Researcher: The binder covers a patch of helices and loops on a TorD/DmsD family chaperone from Hippea, where aromatic and charged side chains mix.

Target: MDRPNTSPSFLAGRRAFSLDVKGLSVALGLCADLLFYPDEDIRQDLKNLFGLVNISTEEVEGLLEGLSLEDLQAHYIALFDVNRESIQCVPYESWWQKGRLMGDVAIELKDFYRSCGFDFNEDEFKMPADHVSLQIAFICRLLDEGMVDEACFMINKHTDWIGRLYSCVEQRSKIYGKLLRITLDLINDIKEGELCRRES

Starting minibinder, 88 residues: MEEEEEIDEELIEIAKNAFDQMLAKIVFKSYLKPGYDPERSSRRFFAMLEKKLKKAGFSDETIEELLDEFYEEMNEVLQKRKEEKEEE

A model of the two together, with the target as the first chain:
Amino acid sequence: MDRPNTSPSFLAGRRAFSLDVKGLSVALGLCADLLFYPDEDIRQDLKNLFGLVNISTEEVEGLLEGLSLEDLQAHYIALFDVNRESIQCVPYESWWQKGRLMGDVAIELKDFYRSCGFDFNEDEFKMPADHVSLQIAFICRLLDEGMVDEACFMINKHTDWIGRLYSCVEQRSKIYGKLLRITLDLINDIKEGELCRRES
Amino acid sequence: MEEEEEIDEELIEIAKNAFDQMLAKIVFKSYLKPGYDPERSSRRFFAMLEKKLKKAGFSDETIEELLDEFYEEMNEVLQKRKEEKEEE
Repeated sequence: MDRPNTSPSFLAGRRAFSLDVKGLSVALGLCADLLFYPDEDIRQDLKNLFGLVNISTEEVEGLLEGLSLEDLQAHYIALFDVNRESIQCVPYESWWQKGRLMGDVAIELKDFYRSCGFDFNEDEFKMPADHVSLQIAFICRLLDEGMVDEACFMINKHTDWIGRLYSCVEQRSKIYGKLLRITLDLINDIKEGELCRRES
Repeated sequence: MEEEEEIDEELIEIAKNAFDQMLAKIVFKSYLKPGYDPERSSRRFFAMLEKKLKKAGFSDETIEELLDEFYEEMNEVLQKRKEEKEEE
């Protein structure tokens, strides 16, 4: 049976997708949006993402089968909301690094964002800086600004934990497991490509 | 039997987390997406949140009290984004 083209065998190729830097950034931007709280219908964004990464867009209907927006919102909160006793998968790097939220990683990332020219007012920035969606959104922005060294630093230093988040999420959610799989494959494509290889 | 309106603390916590996520989303989408309309996104979010609270049995007065701080905070962010956009 057909496997998604997003999961090649280990070492069969260093790249999961055939995307240039612009395509990788657009796909990562869609991943960042889709990993935030779903405030609107995500069907078109999923179709756009799947089209870019050569996954059949017919899979979108299967992933969303039987789910209203309200159902998806409840699912997201049950899966990722750290303020609930029933939290299933913690979407913050500091938890996977130190076993606690709001740790030094979140502060370090906020300082890094500011050093890159992204000065977020603390009153506006309610979500810790080490949330998976924010990290991916920031990587995407750095690529769009041509700040390649900074993007590569983020990828090399602050994305290893996402694989552990994926392992938790894939057991509990087809949609968010698929999204994190695609996200990890995109990150690996950037990491192993000409942009972040030191000898390119 | 005497009944009192009871605040569903779980629903309020969910609303606070959704609001915080939405606030972060607005800030980051303003950086990522030229042409993004944060005021439209904010209006949609609050309309949906109010609908959920009404469905849960909260009165209009209680919803206003619960969300007053959210409205104020969101309006400050929206105004700042508008001012920054006009300076560009």

Modeller: Its first helix makes most of the contacts. Every structure and outcome here is computed, not measured. Each variant is compared with the parent, the best design so far.

Researcher: Take lysine 33 to isoleucine with glutamate 73 to lysine. The originals form salt bridges with target Asp33 and Lys126, respectively. Tighter, looser or the same?

Modeller: Predicted looser. Ile33 makes no lasting contact, and Lys73 rests against target Glu124. Losing those bridges probably hurts, but neither mutation can be blamed alone.

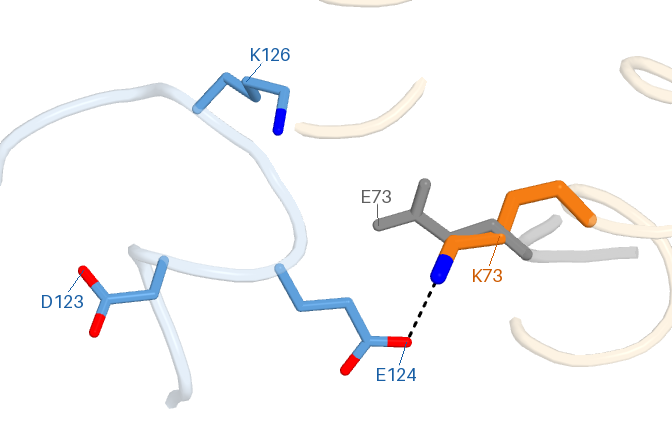
Glutamate 73 to lysine near target Glu124 and Lys126, with the old side chain gray, the new orange and target residues blue. Only one of the repeated predictions is pictured each time, with dashes for its possible hydrogen bonds; the text goes by what most predictions agree on, which may be fewer bonds.

Researcher: Glutamine 21 to glycine, in the first helix? Gln21 lies against target Tyr37 and Tyr76.

Modeller: A large predicted loss. Both contacts vanish. Glycine likely leaves a gap beside the rings and may weaken the helix.

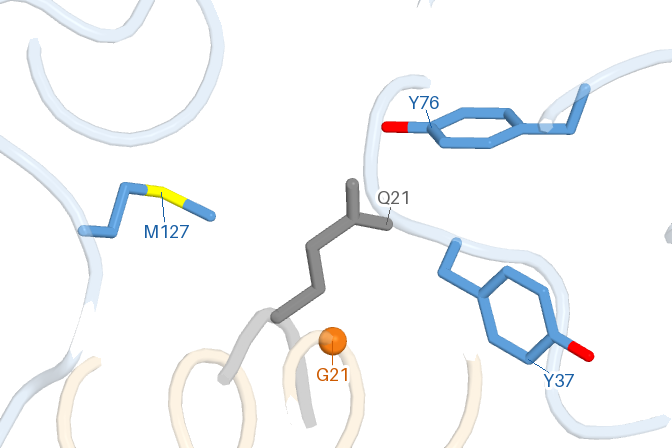
Glutamine 21 to glycine, with target Tyr37 and Tyr76.

Researcher: How would you classify leucine 23 to isoleucine with lysine 55 to arginine? Leu23 touches target Lys126, and Lys55 grazes target Glu70.

Modeller: Affinity-enhancing in the prediction, so this becomes the parent. Ile23 keeps its contact, while Arg55 bridges to Glu70. That bridge may explain it, though the mutations aren't separated.

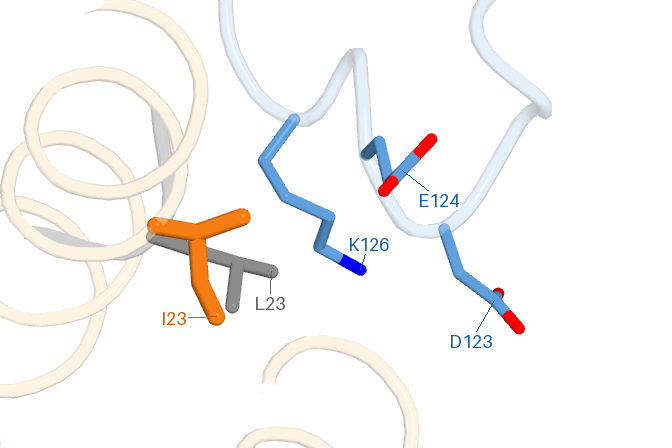
Leucine 23 to isoleucine, with target Glu124 and Lys126.

Researcher: Your verdict on valine 27 to alanine? Val27 sits against target Glu124.

Modeller: Looser, as modelled. Ala27 only brushes target Phe120, and binder Tyr31 loses its backbone hydrogen bond to target Arg141. Alanine seems too small here.

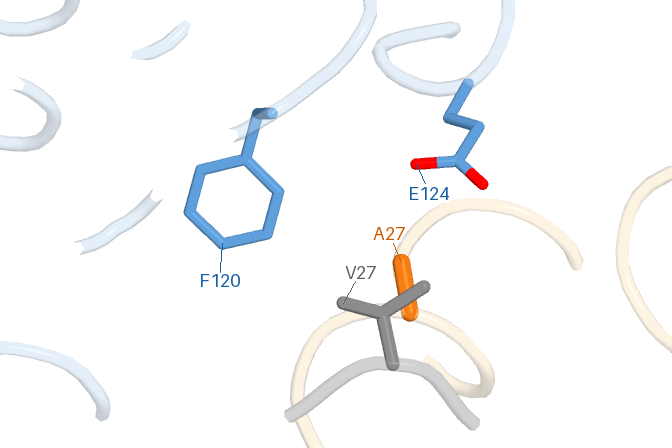
Valine 27 to alanine, with target Phe120 and Glu124.

Researcher: Glutamate 10 to tyrosine, where Glu10 pairs with target Arg84: gain, loss or wash?

Modeller: A computed loss. Tyr10 finds no stable partner, presumably lacking the charge that attracts the arginine.

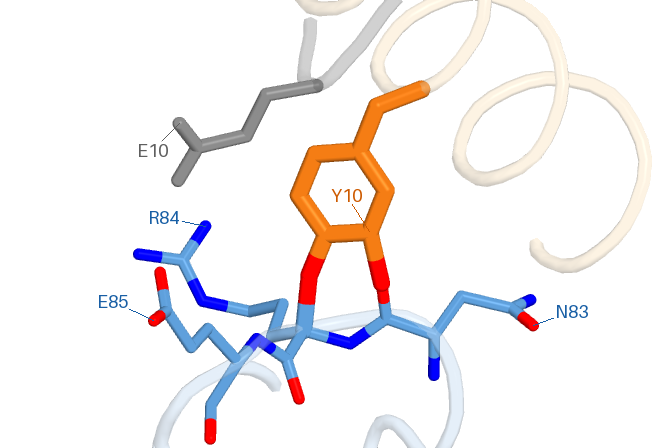
Glutamate 10 to tyrosine, with target Arg84.

Researcher: Lysine 52 to methionine, in the second helix? Lys52 touches target Glu70 and hydrogen-bonds to target Gln73.

Modeller: Predicted to reduce affinity. Met52 holds neither. These polar neighbours probably want a hydrogen-bond donor, which methionine's side chain lacks.

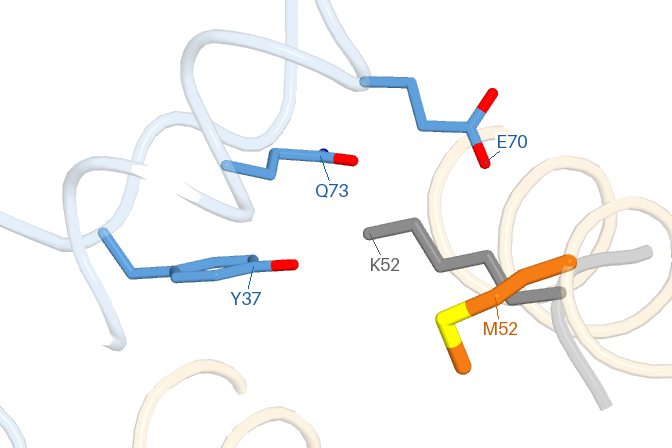
Lysine 52 to methionine, with target Glu70 and Gln73.

Researcher: Phenylalanine 45 to methionine? Phe45 leans on target Tyr37.

Modeller: Binding is expected to loosen. Met45 loses that contact, and hydrogen bonds from binder Tyr31 and Arg44 also disappear. A rigid ring may seat the helix better than a flexible chain.

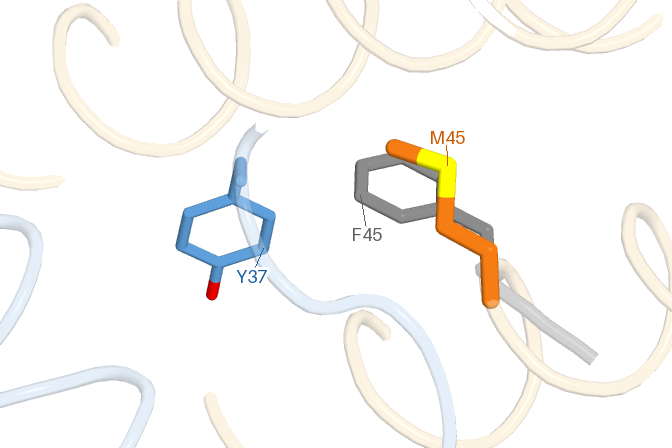
Phenylalanine 45 to methionine, with target Tyr37.

Researcher: A quick check on valine 77 to histidine, in the third helix? Val77 hardly reaches target Glu124.

Modeller: A predicted wash, so the parent stays. His77 settles against Glu124, but binder Glu10 loses its salt bridge, perhaps offsetting that.

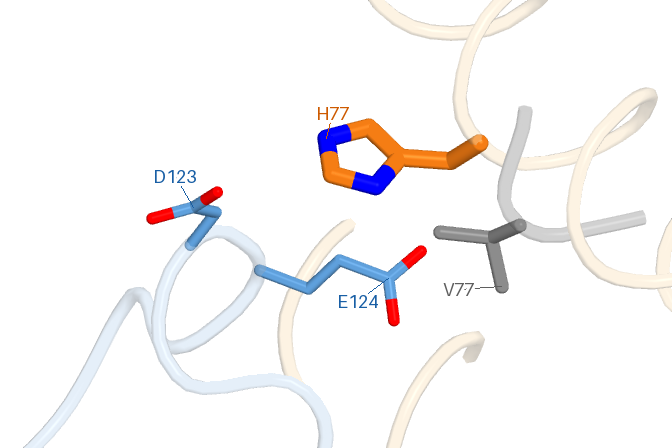
Valine 77 to histidine, with target Asp123 and Glu124.

Researcher: Where does asparagine 17 to arginine fall? Asn17 touches target Ile77 and hydrogen-bonds to target Asp81.

Modeller: It is computed to enhance affinity and is carried forward. Arg17 bridges to Asp81 and touches target Asn83. A longer polar side chain may reach this loop more comfortably.

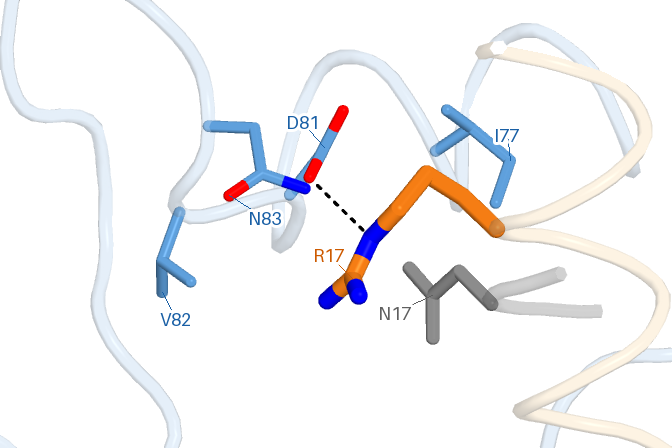
Asparagine 17 to arginine, with target Ile77, Asp81 and Asn83.

Researcher: Then arginine 17 to glutamine, replacing the residue that makes those contacts?

Modeller: Predicted binding is about the same, and arginine stays. Gln17 touches target Ile77 and hydrogen-bonds to target Asp81. Since it also extends further than asparagine, reach may matter more than charge.

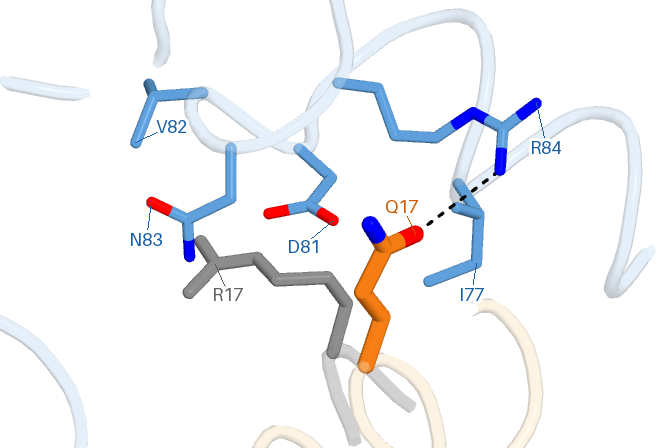
Arginine 17 to glutamine, with target Ile77, Asp81 and Asn83.

Researcher: Leucine 32 to serine? Leu32 nestles among target Phe118, Ala137, Phe138 and Arg141.

Modeller: The models show a loss. Ser32 keeps none of those contacts, likely being too short and polar for this largely hydrophobic pocket.

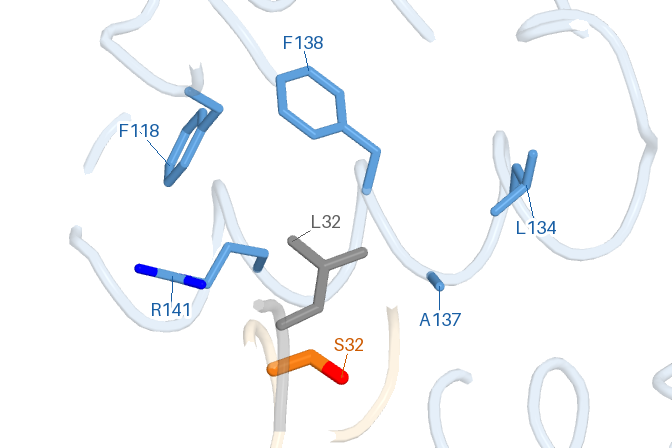
Leucine 32 to serine, with target Phe118, Ala137, Phe138 and Arg141.

Researcher: And lysine 25 to glutamate? On the target, Lys25 touches Phe36, hydrogen-bonds to the Tyr37 backbone and pairs with Asp39.

Modeller: Strongly affinity-reducing, by prediction. Glu25 retains the Phe36 contact and a backbone hydrogen bond, but both it and binder Arg44 are left without bridges to Asp39. Placing acid beside acid is the likely cost.

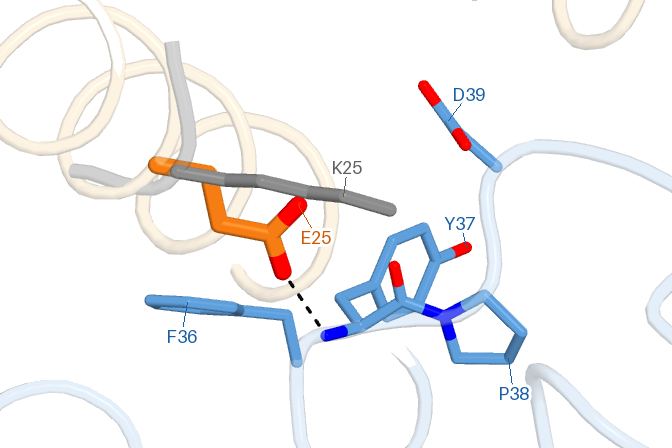
Lysine 25 to glutamate, with target Phe36, Tyr37 and Asp39.

Researcher: Glutamine 21 to leucine? In this parent, Gln21 touches target Tyr37.

Modeller: Predicted tighter, making it the new parent. Leu21 contacts both Tyr37 and target Tyr76. Together with the glycine result, this suggests the space by the rings wants filling, preferably with hydrocarbon.

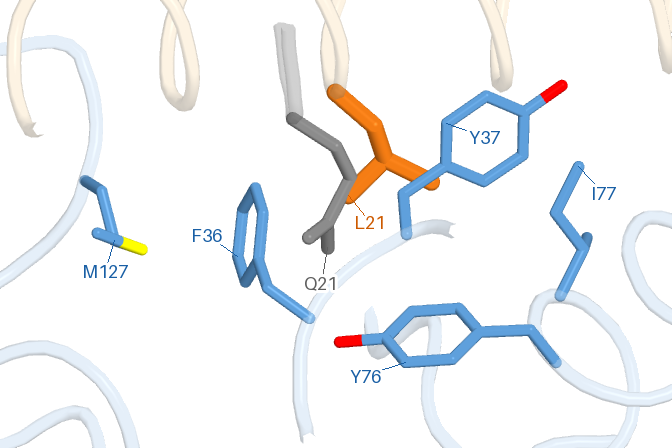
Glutamine 21 to leucine, with target Tyr37 and Tyr76.

Researcher: Lysine 52 to tyrosine, with Lys52 now resting on target Glu70?

Modeller: A wash in the models, so lysine remains. Tyr52 touches Glu70 and hydrogen-bonds to target Gln73. Its hydroxyl may supply what methionine couldn't, without needing a charge.

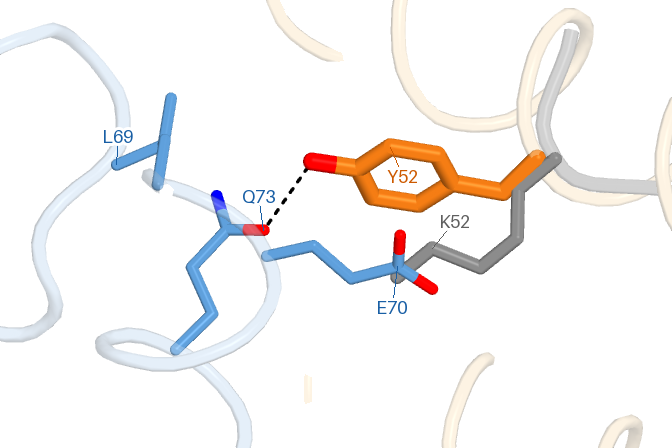
Lysine 52 to tyrosine, with target Glu70 and Gln73.

Researcher: How about phenylalanine 28 to leucine? Phe28 contacts target Met127, Ser133, Leu134 and Ala137.

Modeller: Neutral for predicted affinity, and the parent is kept. Leu28 trades those neighbours for target Phe36, while salt bridges shift elsewhere. The contacts don't explain why this costs so little.

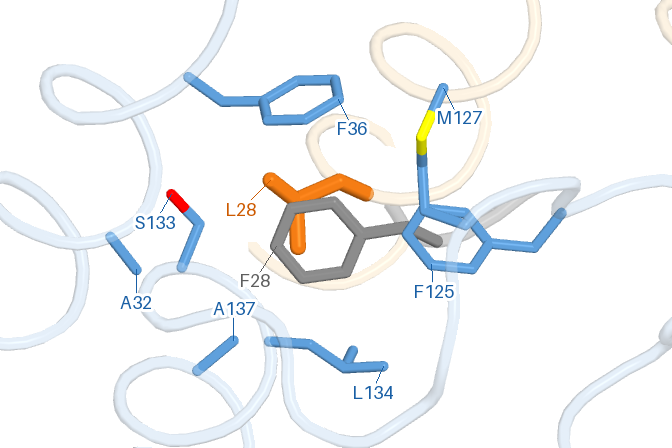
Phenylalanine 28 to leucine, with target Phe36, Met127, Leu134 and Ala137.

Researcher: Which design comes out best overall?

Modeller: The one combining asparagine 17 to arginine, glutamine 21 to leucine, leucine 23 to isoleucine and lysine 55 to arginine. It is predicted to bind far better than the start, with a confidently modelled interface.

Final sequence: MEEEEEIDEELIEIAKRAFDLMIAKIVFKSYLKPGYDPERSSRRFFAMLEKKLKRAGFSDETIEELLDEFYEEMNEVLQKRKEEKEEE

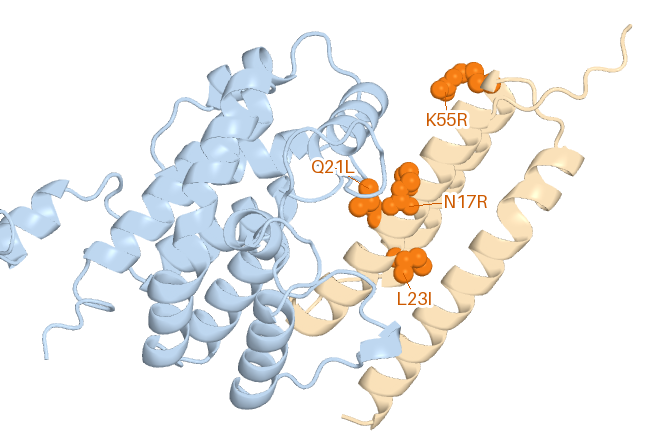
The final complex, with the target pale blue, the binder pale orange and side chains that differ from the start as orange spheres.

Researcher: So what does this target want from a binder?

Modeller: The predictions favor a first helix with well-fitted hydrophobic side chains: Leu21 against the target's tyrosines, Leu32 in its phenylalanine-lined pocket, Val27 rather than alanine, and phenylalanine or leucine at 28. In the second helix, Phe45 is preferred to methionine.

They also favor matched polar partners: binder Lys25 for target Asp39, binder Glu10 for target Arg84, arginine or glutamine at 17 for target Asp81, and lysine or tyrosine at 52 for target Glu70 and Gln73. Binder Ile23 and Arg55 are supported only as a pair, as is retaining Lys33 and Glu73. Avoid small side chains at 27 and 32, methionine at 52 and, above all, glycine at 21 or an acid at 25.